# Redesigning a Minibinder Against a PASTA Domain-Containing Protein

The target is a PASTA domain-containing protein from an Actinomycetes bacterium, and the binder is a small helical protein.

Target sequence: MASYSKITITATALLLILAPTQSATAATVKAGDTCSPVGATFKQGSTNFKCVKKGTGGVWKAEKKAAVETFVMPKVTGMNLQLAQDLLQSKGSYLMDQEDAKGLSRWQINDSAWKVCSQSPSAGKKVPTSTLVVLKSVKLTESCP

Starting binder sequence: SQEDAIELLKLAPMIQKGKVSYNEVKDEIEDLMEELLEDPKVSSSNKAELRRLISALRSASPSERPEVVKDIEKFAMNLAKSYLKQ

The predicted pose of the binder on its target:
């Protein structure tokens, strides 16, 4: 006997009026707060949380933003290397290789003593902030090759 | 993940430039490093350095904090690049 009944839809919509009965500061979740069950998710504003296993229980862990942040690669050729780095960081670009444009593998201990000869990506390219920027430089007193 | 290492790399210059205080971001920095400890793409030697840096972050006196932040920045750059070579 396979019977399932459609439950009569009662007019219980009256409960909607009662939902905001107190000063409704939503409960806030912080990373590290205890949670149950492991695997649960919770969205708070723009932040997603996931209940991850810690010991015998769970703790809330903020998930990373999934959105890909981008920037437009500025023209940094000819700039002082320290200033080029500061400009790139102001745009959210932190992942860099600093190379010796003469191929001599000299240490760039003081970035302010170097100038940029070439860059990758090219100026004007819109790229993710995770992009490796390569700056090839020479000392301020040298000519670019 | 590499995104965690890049986020770590963003936070250190902010402390060095005085845009945020060490105490304002200490917990976020610690959480990022702990996330990296669980990444199978991070080498065992890099995980050992992560554990050292977490301990230093927790225990640093005010006079030690600038050097700890510099160490974290340098490490985060190298770690983030290491993901590109895998």
């Amino acid at each position: 006997m396979a019977s399932y009944s459609k439950i009569t839809i009662t007019a219980t919509a009256l409960l909607l009026i009662l939902a905001p009965t107190q000063s409704a500061t939503a409960a806030t979740v912080k990373a590290g707060d205890t949670c149950s069950p492991v695997g649960a998710t919770f969205k708070q504003g723009s932040t997603n949380f996931k209940c991850v296993k810690k010991g015998t229980g769970g703790v809330w862990k903020a998930e990373k933003k999934a959105a890909v942040e981008t920037f437009v690669m500025p023209k940094v050729t000819g700039m002082n290397l320290q200033l080029a780095q500061d400009l790139l960081q102001s745009k959210g670009s932190y992942l860099m290789d600093q190379e010796d444009a003469k191929g001599l593998s000299r240490w760039q201990i003081n970035d302010s003593a170097w100038k940029v000869c070439s860059q990758s990506p090219s100026a004007g390219k819109k790229v993710p902030t995770s992009t490796l920027v390569v700056l090839k430089s020479v000392k301020l007193t040298e000519s670019c090759p | 993940s590499q995104e965690d290492a890049i986020e770590l790399l963003k936070l250190a210059p902010m402390i060095q430039k005085g845009k945020v205080s060490y105490n304002e971001v200490k917990d976020e920095i610690e959480d990022l490093m702990e996330e990296l400890l669980e990444d199978p793409k991070v080498s065992s030697s890099n995980k050992a350095e992560l554990r050292r840096l977490i301990s230093a972050l927790r225990s640093a006196s005010p006079s030690e904090r600038p050097e700890v932040v510099k160490d974290i920045e340098k490490f985060a750059m190298n770690l983030a690049k290491s993901y590109l070579k895998q």

Structures and outcomes alike are computed: every effect on binding described here rests on a calculated judgement of the interface, not on a measurement.

## 1. M77W and L84W

The first design places two replacements on helix 4 of the binder, M77W and L84W. In the parent sequence, Met77 packs against Leu95 of the target and Leu84 against the target's Leu132. The M77W/L84W variant of the binder is predicted to lose affinity, by a large margin, and the parent sequence is retained. The new tryptophans have no reliably modelled position. Their bulk may be too great for the space that the smaller side chains fill, although the pair cannot be separated.

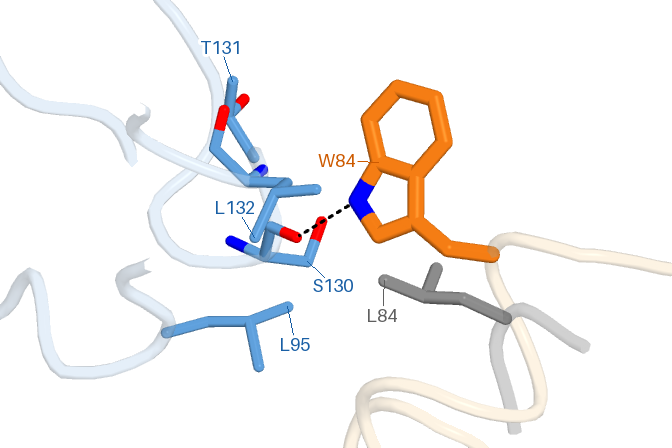
Close-up of L84W near the target's Leu95, Ser130, Thr131 and Leu132, with the old side chain in gray, the new one in orange and the target's residues in blue. The close-ups each come from a single predicted structure, whose polar contacts are dashed; the description keeps to bonds found in a majority of the models.

## 2. L9M

The second design makes one replacement on helix 1, L9M. Leu9 of the binder packs against Tyr94 of the target. L9M against the parent sequence, in predicted binding: advantage to the parent sequence, which stays in place. The placement of Met9 is too uncertain to assign contacts. Both side chains are apolar, so polarity does not account for the loss, and the contacts offer no other explanation.

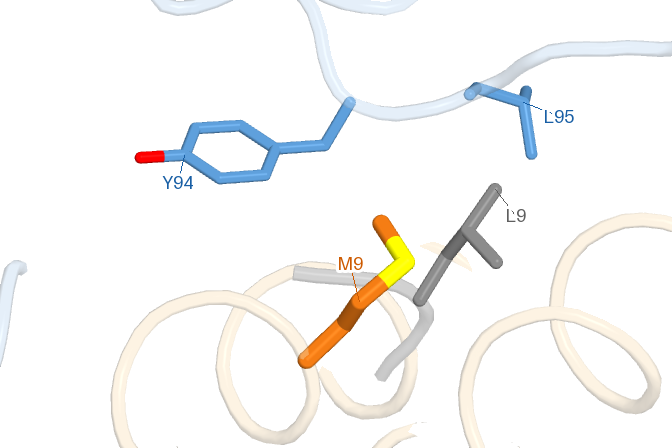
Close-up of L9M beside the target's Tyr94 and Leu95.

## 3. D31L, M77E and L84D

This design combines D31L on helix 2 with M77E and L84D on helix 4. Asp31 has no steady contact with the target, whereas Met77 packs against the target's Leu95 and Leu84 against its Leu132. The predicted outcome for D31L/M77E/L84D is a large loss of affinity, so the parent sequence is unchanged. No dependable contacts can be given for the new residues. A likely contributor is the placing of acidic groups where apolar ones met apolar target residues, but the effect of D31L is hidden within the combination.

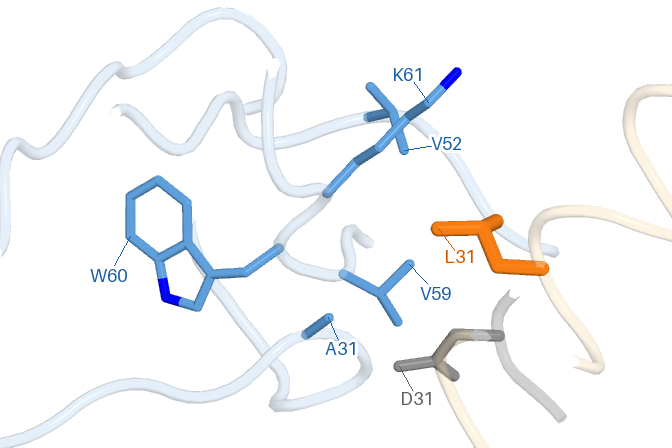
Close-up of D31L with the target's Ala31, Val52, Val59, Trp60 and Lys61.

## 4. L9Q

Position 9 is revisited with L9Q, which exchanges the apolar side chain packed against the target's Tyr94 for a polar one. The L9Q variant is predicted to keep its affinity, and the parent sequence is not replaced. The modelled binder shifts. Gln9 still packs against Tyr94 and now hydrogen-bonds to Gln89 and to the backbone of Tyr94. Elsewhere, the binder's Lys74 gains hydrogen bonds to Gln98 and to the backbone of Gln108, while Glu35 loses its salt bridge with Lys61, Met77 its packing on Leu95, and Ile6 exchanges Ser130 for Tyr94. The new polar contacts probably offset those losses.

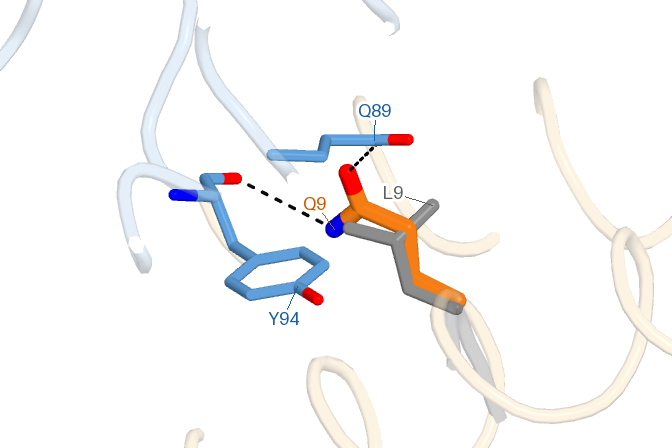
Close-up of L9Q near the target's Gln89 and Tyr94, with the old binder laid onto the new pose.

## 5. L9I and K10L

Two neighbours on helix 1 change together: L9I and K10L. Leu9 packs against the target's Tyr94; Lys10 also packs there and forms a salt bridge with Glu69. L9I/K10L against the parent sequence, in predicted binding: a large advantage to the parent sequence, which is kept. The model does not settle where either new side chain lies. Leucine cannot replace the charge of Lys10, which may explain part of the loss, but the share due to L9I is unknown.

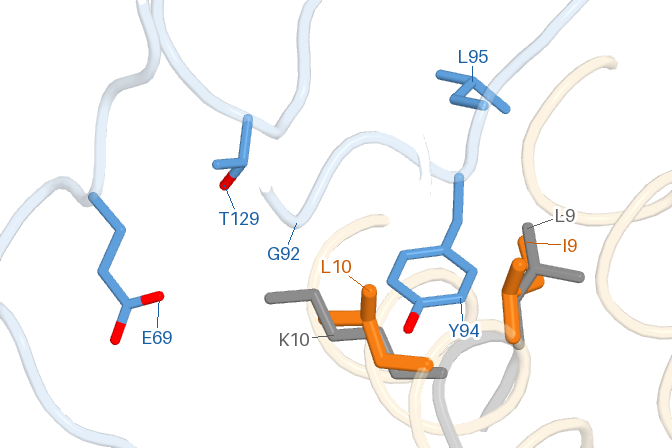
Close-up of K10L and L9I, laid onto the earlier design's pose, with the target's Glu69, Gly92, Tyr94, Leu95 and Thr129.

## 6. K10L, D31N and E35H

K10L returns, now with D31N and E35H on helix 2. Lys10 pairs with the target's Glu69 and packs on Tyr94, Asp31 makes no steady contact, and Glu35 forms a salt bridge with the target's Lys61. For K10L/D31N/E35H, the predicted outcome is again a large loss of affinity; the parent sequence stands. The new contacts cannot be read with confidence. Two residues that form salt bridges are replaced at once, and the loss of those charges is a plausible cause, without showing which matters more.

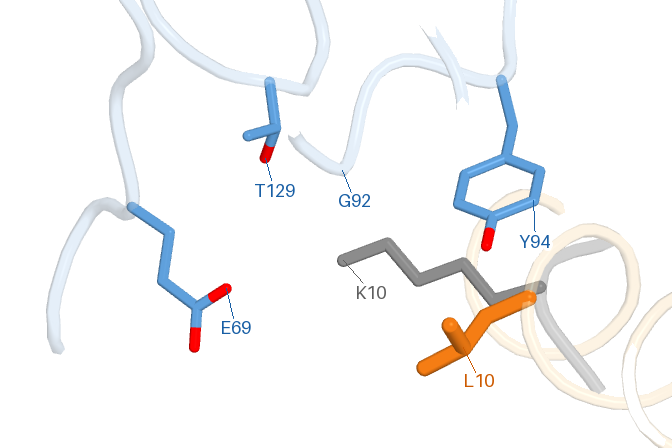
Close-up of K10L, laid onto the earlier design's pose, with the target's Glu69, Gly92, Tyr94 and Thr129.

## 7. D4E

The seventh design is the single replacement D4E, near the start of helix 1. Asp4 forms a salt bridge with Lys64 of the target. The D4E variant of the binder is predicted to keep its affinity, and the parent sequence remains the reference. Glu4 makes no steady contact in the model, so the salt bridge is gone. The retained negative charge, still in the neighbourhood of target lysines, may be enough to compensate.

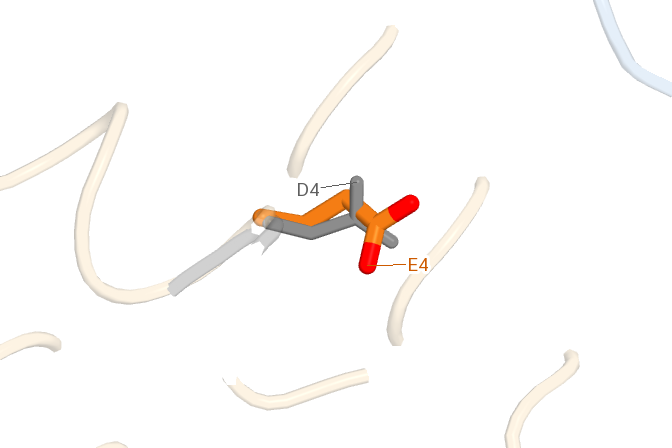
Close-up of D4E, with the old binder laid onto the new pose and no target residue close enough to be drawn.

## 8. I6S, A80M and L84E

Here I6S on helix 1 joins A80M and L84E on helix 4. Ile6 packs against the target's Ser130, Ala80 only grazes Leu95, and Leu84 packs against Leu132. I6S/A80M/L84E against the parent sequence, in predicted binding: a large advantage to the parent sequence, which is carried on. The altered side chains lack a trustworthy placement. Two of the replacements remove apolar surface from the interface, a probable source of the loss, though none of the three is isolated.

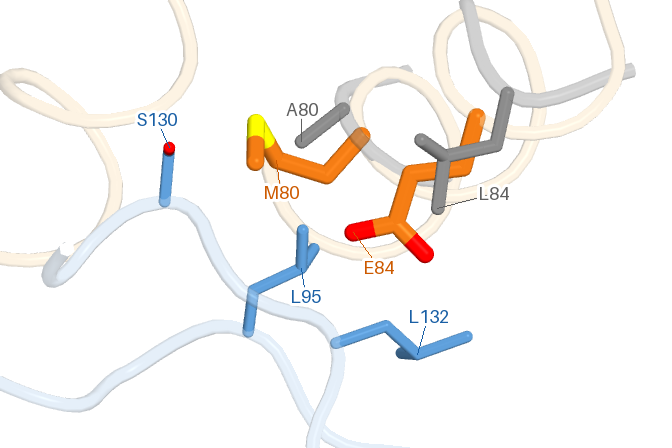
Close-up of L84E and A80M, laid onto the earlier design's pose, with the target's Leu95, Ser130 and Leu132.

## 9. D4K and E35W

The next design pairs D4K on helix 1 with E35W on helix 2. Asp4 and Glu35 form salt bridges with the target's Lys64 and Lys61, respectively. The predicted outcome for D4K/E35W is a loss of affinity, and the parent sequence is unaltered. No firm contacts emerge for either new residue. Both replacements remove a negative charge facing lysines, and D4K adds a positive one, so repulsion is a reasonable inference.

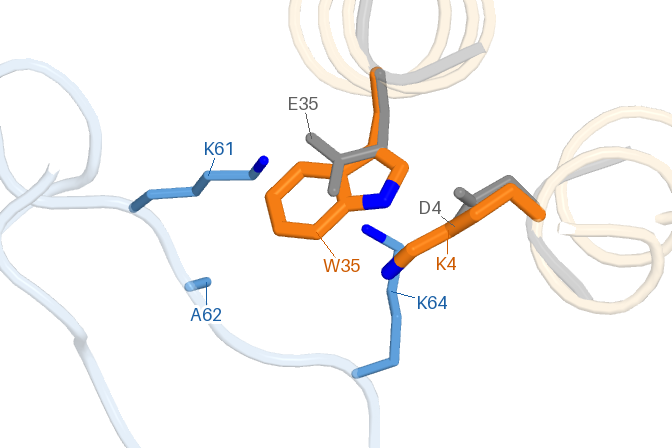
Close-up of E35W and D4K, laid onto the earlier design's pose, with the target's Lys61, Ala62 and Lys64.

## 10. L9Y, D31Q and L84E

This design spreads three replacements over three helices: L9Y, D31Q and L84E. Leu9 packs against the target's Tyr94 and Leu84 against its Leu132, while Asp31 has no steady partner. The L9Y/D31Q/L84E variant is predicted to lose affinity, again by a large margin, and the parent sequence persists. The model leaves the new contacts unresolved. A charged residue in place of Leu84 is a likely contributor; L9Y and D31Q cannot be judged separately.

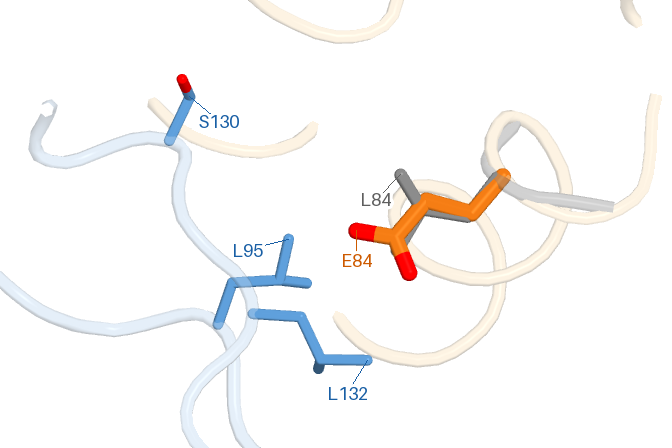
Close-up of L84E, laid onto the earlier design's pose, with the target's Leu95, Ser130 and Leu132.

## 11. D31V

D31V is tested alone. Asp31, on helix 2, makes no steady contact with the target. D31V against the parent sequence, in predicted binding: advantage to the variant, which becomes the new parent sequence. Val31 packs against the target's Lys61. Around it, Asp4 now forms a salt bridge with Lys61, Glu28 packs on Ala31 of the target, and Glu30 forms a salt bridge with Lys54. A small apolar side chain probably suits this site by packing along the lysine's aliphatic portion.

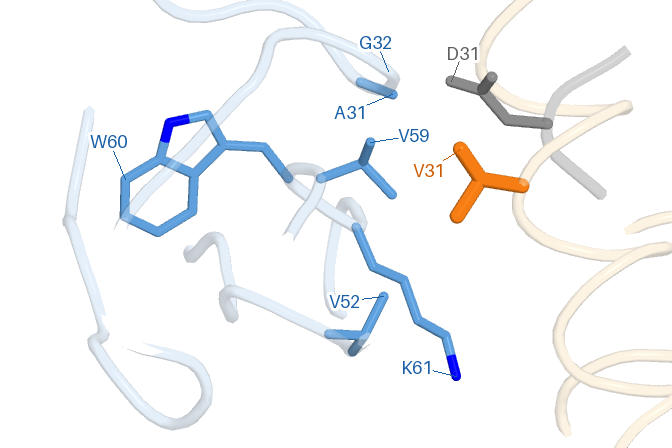
Close-up of D31V with the target's Ala31, Gly32, Val52, Val59, Trp60 and Lys61.

## 12. K10R and M77R

With Val31 in place, K10R and M77R are introduced together. Lys10 packs on the target's Tyr94 but lies close to the like-charged Lys64; Met77 packs on Leu95 and Met96. For K10R/M77R, the predicted outcome is a gain of affinity, and both replacements enter the parent sequence. Arg10 keeps the same surroundings, while Arg77 hydrogen-bonds to the backbone of Met96. Glu7 and Leu9 gain packing on Lys64 and Leu95, and Asp27 a salt bridge with Lys30 of the target; Lys81 loses its hydrogen bond to the Met96 backbone. The added polar contacts may outweigh that loss, but neither arginine can be credited alone.

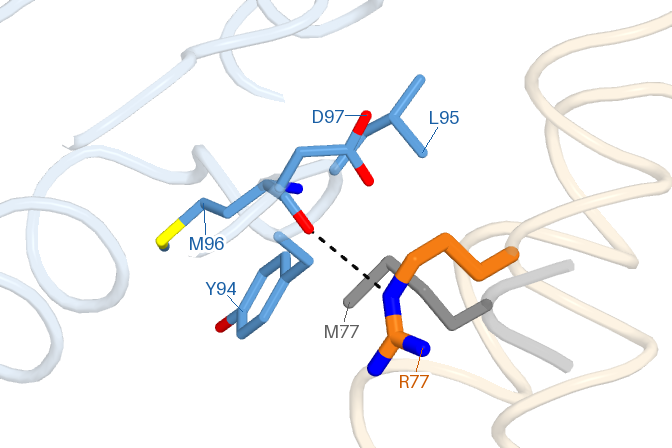
Close-up of M77R with the target's Tyr94, Leu95, Met96 and Asp97.

## 13. E7S and L32P

E7S on helix 1 is combined with L32P on helix 2. Glu7 packs against and forms a salt bridge with the target's Lys64; Leu32 barely reaches Lys61. The E7S/L32P variant of the binder is predicted to lose affinity heavily, so the parent sequence is kept. Neither Ser7 nor Pro32 makes a steady contact. Glu3 gains packing on Lys64, but the salt bridges of Asp27 with Lys30 and Glu30 with Lys54 disappear. Proline commonly disrupts helices, which may explain the helix 2 losses, while E7S removes a favourable charge.

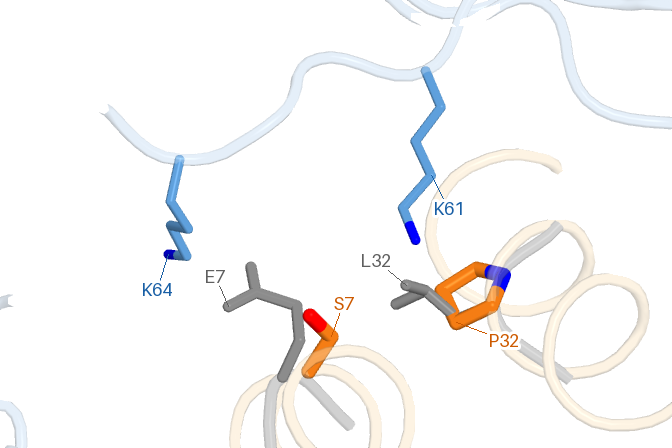
Close-up of E7S and L32P with the target's Lys61 and Lys64.

## 14. E28I, E35Y and R58F

Three replacements come together: E28I and E35Y on helix 2, and R58F on helix 3. Glu28 packs on the target's Ala31, Glu35 packs on Val52 and Lys61 and forms a salt bridge with the latter, and Arg58 lies near the like-charged Lys54. E28I/E35Y/R58F against the parent sequence, in predicted binding: a large advantage to the parent sequence, which is retained. Ile28 packs on Ala31 and Gly32, Tyr35 only brushes Val52, and Phe58 touches nothing steadily. Contacts of Glu7, Asp27 and Glu34 with target lysines are also lost. The missing charge at position 35 is a likely factor, not an isolated one.

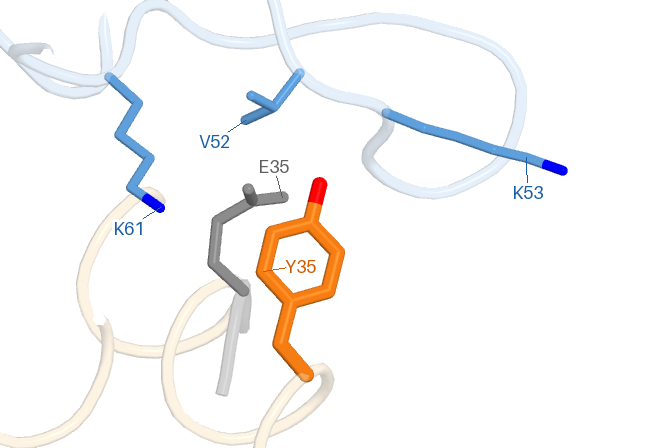
Close-up of E35Y with the target's Val52, Lys53 and Lys61.

## 15. P13V, S21P and R77M

This design joins P13V on helix 1, S21P in a loop and R77M on helix 4, the last restoring the original methionine. Pro13 and Ser21 have no steady contacts; Arg77 hydrogen-bonds to the backbone of the target's Met96. The predicted outcome for P13V/S21P/R77M is a gain of affinity, and all three are carried forward. Val13 packs on Tyr94 and Met77 on Leu95, while Pro21 remains without contact. Lys17 regains a hydrogen bond to Gln89, Lys81 one to the Met96 backbone, and Leu84 its packing on Leu132; some packing by Ile6, Glu7 and Leu9 is lost. Added apolar contact probably helps, though the three effects remain entangled.

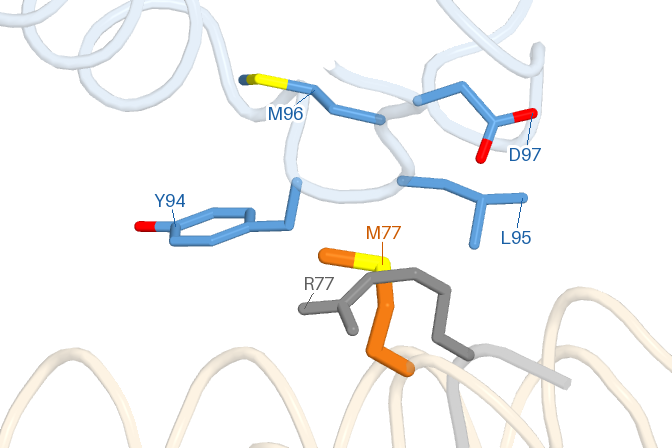
Close-up of R77M with the target's Tyr94, Leu95, Met96 and Asp97.

## 16. E28R

E28R reverses the charge of a helix 2 residue that packs on the target's Ala31. The E28R variant is predicted to lose affinity, and the parent sequence is unchanged. The binder shifts, and Arg28 has no steady contact. Val31 loses its packing on Lys61, Glu34 its salt bridge with Lys54 and Glu35 its packing on Val52. A positive charge beside a lysine-rich surface is probably unfavourable.

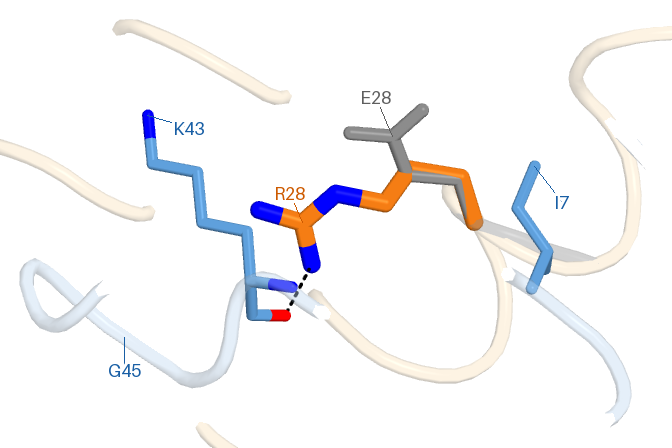
Close-up of E28R near the target's Ile7, Lys43 and Gly45, with the old binder laid onto the new pose.

## 17. D4M

D4M replaces the aspartate that now forms a salt bridge with the target's Lys61. D4M against the parent sequence, in predicted binding: advantage to the parent sequence, which continues. Met4 makes no steady contact and the binder shifts, losing the contacts of Glu28 with Ala31, Glu30 with Lys54 and Val31 with Lys61. Methionine cannot supply the negative charge that faces the lysines, a likely reason for the decline.

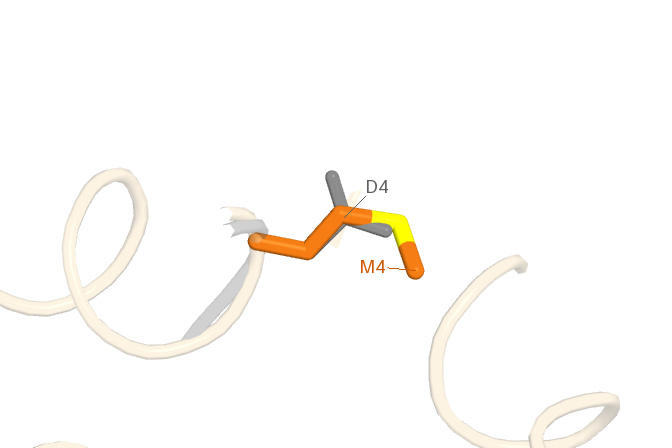
Close-up of D4M, with the old binder laid onto the new pose and no target residue close enough to be drawn.

## 18. K17Y

K17Y changes a helix 1 residue that forms a salt bridge with the target's Asp86 and a hydrogen bond to Gln89. For K17Y, the predicted outcome is a loss of affinity, and the parent sequence is kept. Tyr17 hydrogen-bonds to Gln82 instead. That contact probably does not compensate for the lost charge pairing with Asp86.

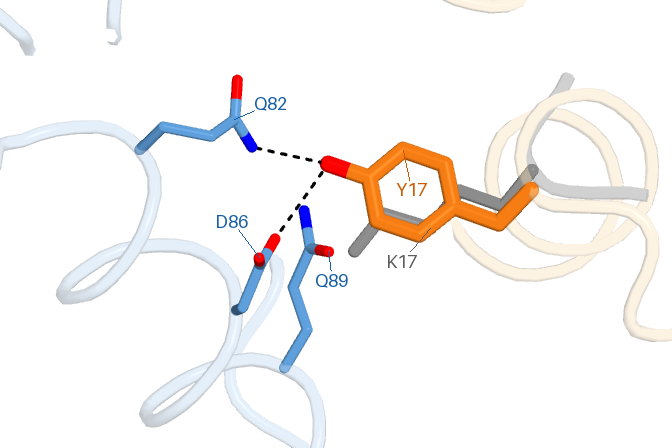
Close-up of K17Y with the target's Gln82, Asp86 and Gln89.

## The resulting binder

The best design overall is the one reached with P13V/S21P/R77M. It differs from the starting binder by K10R, P13V, S21P and D31V, and its predicted affinity is far better.

Final binder sequence: SQEDAIELLRLAVMIQKGKVPYNEVKDEIEVLMEELLEDPKVSSSNKAELRRLISALRSASPSERPEVVKDIEKFAMNLAKSYLKQ

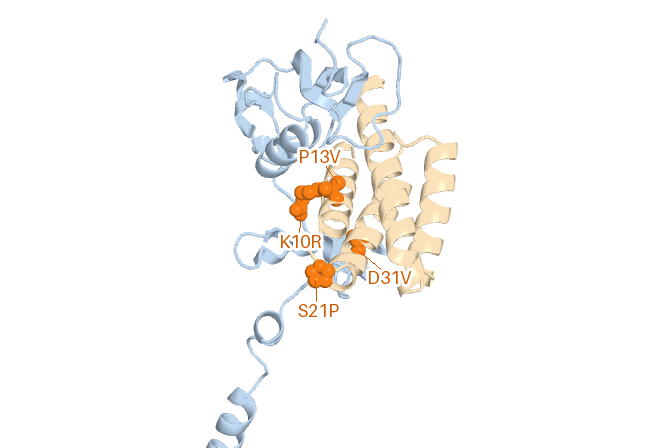
The whole final complex, with the target in pale blue, the binder in pale orange and the side chains that differ from the start as orange spheres.

## What this target wants from a binder

The predictions favour a binder whose acidic residues face the target's lysines. Position 4 should carry a negative charge: glutamate holds level with aspartate, while methionine is worse. Glutamates at 7 and 35 fit the same pattern, though their replacements were tested only in combinations. At 28, glutamate is favoured over arginine; isoleucine remains unresolved.

Around Tyr94, Leu95 and Leu132, the predictions favour apolar packing from the binder. Leu84 is best kept, since every design that replaces it falls far behind, always with other changes present. Position 9 accepts leucine or glutamine, but not methionine on its own. Position 77 appears in favourable combinations as either methionine or arginine, and valine at 13 adds packing on Tyr94 within a successful group. Valine at 31 has the clearest support, as it improves the prediction alone.

Position 10 favours a long, positively charged side chain over leucine, with arginine supported only alongside M77R. Lysine at 17 suits Asp86 and Gln89 better than tyrosine. The predictions advise against removing acids that face lysines, putting acidic groups at position 84, and placing proline within helix 2, this last with doubt because L32P was never tested alone.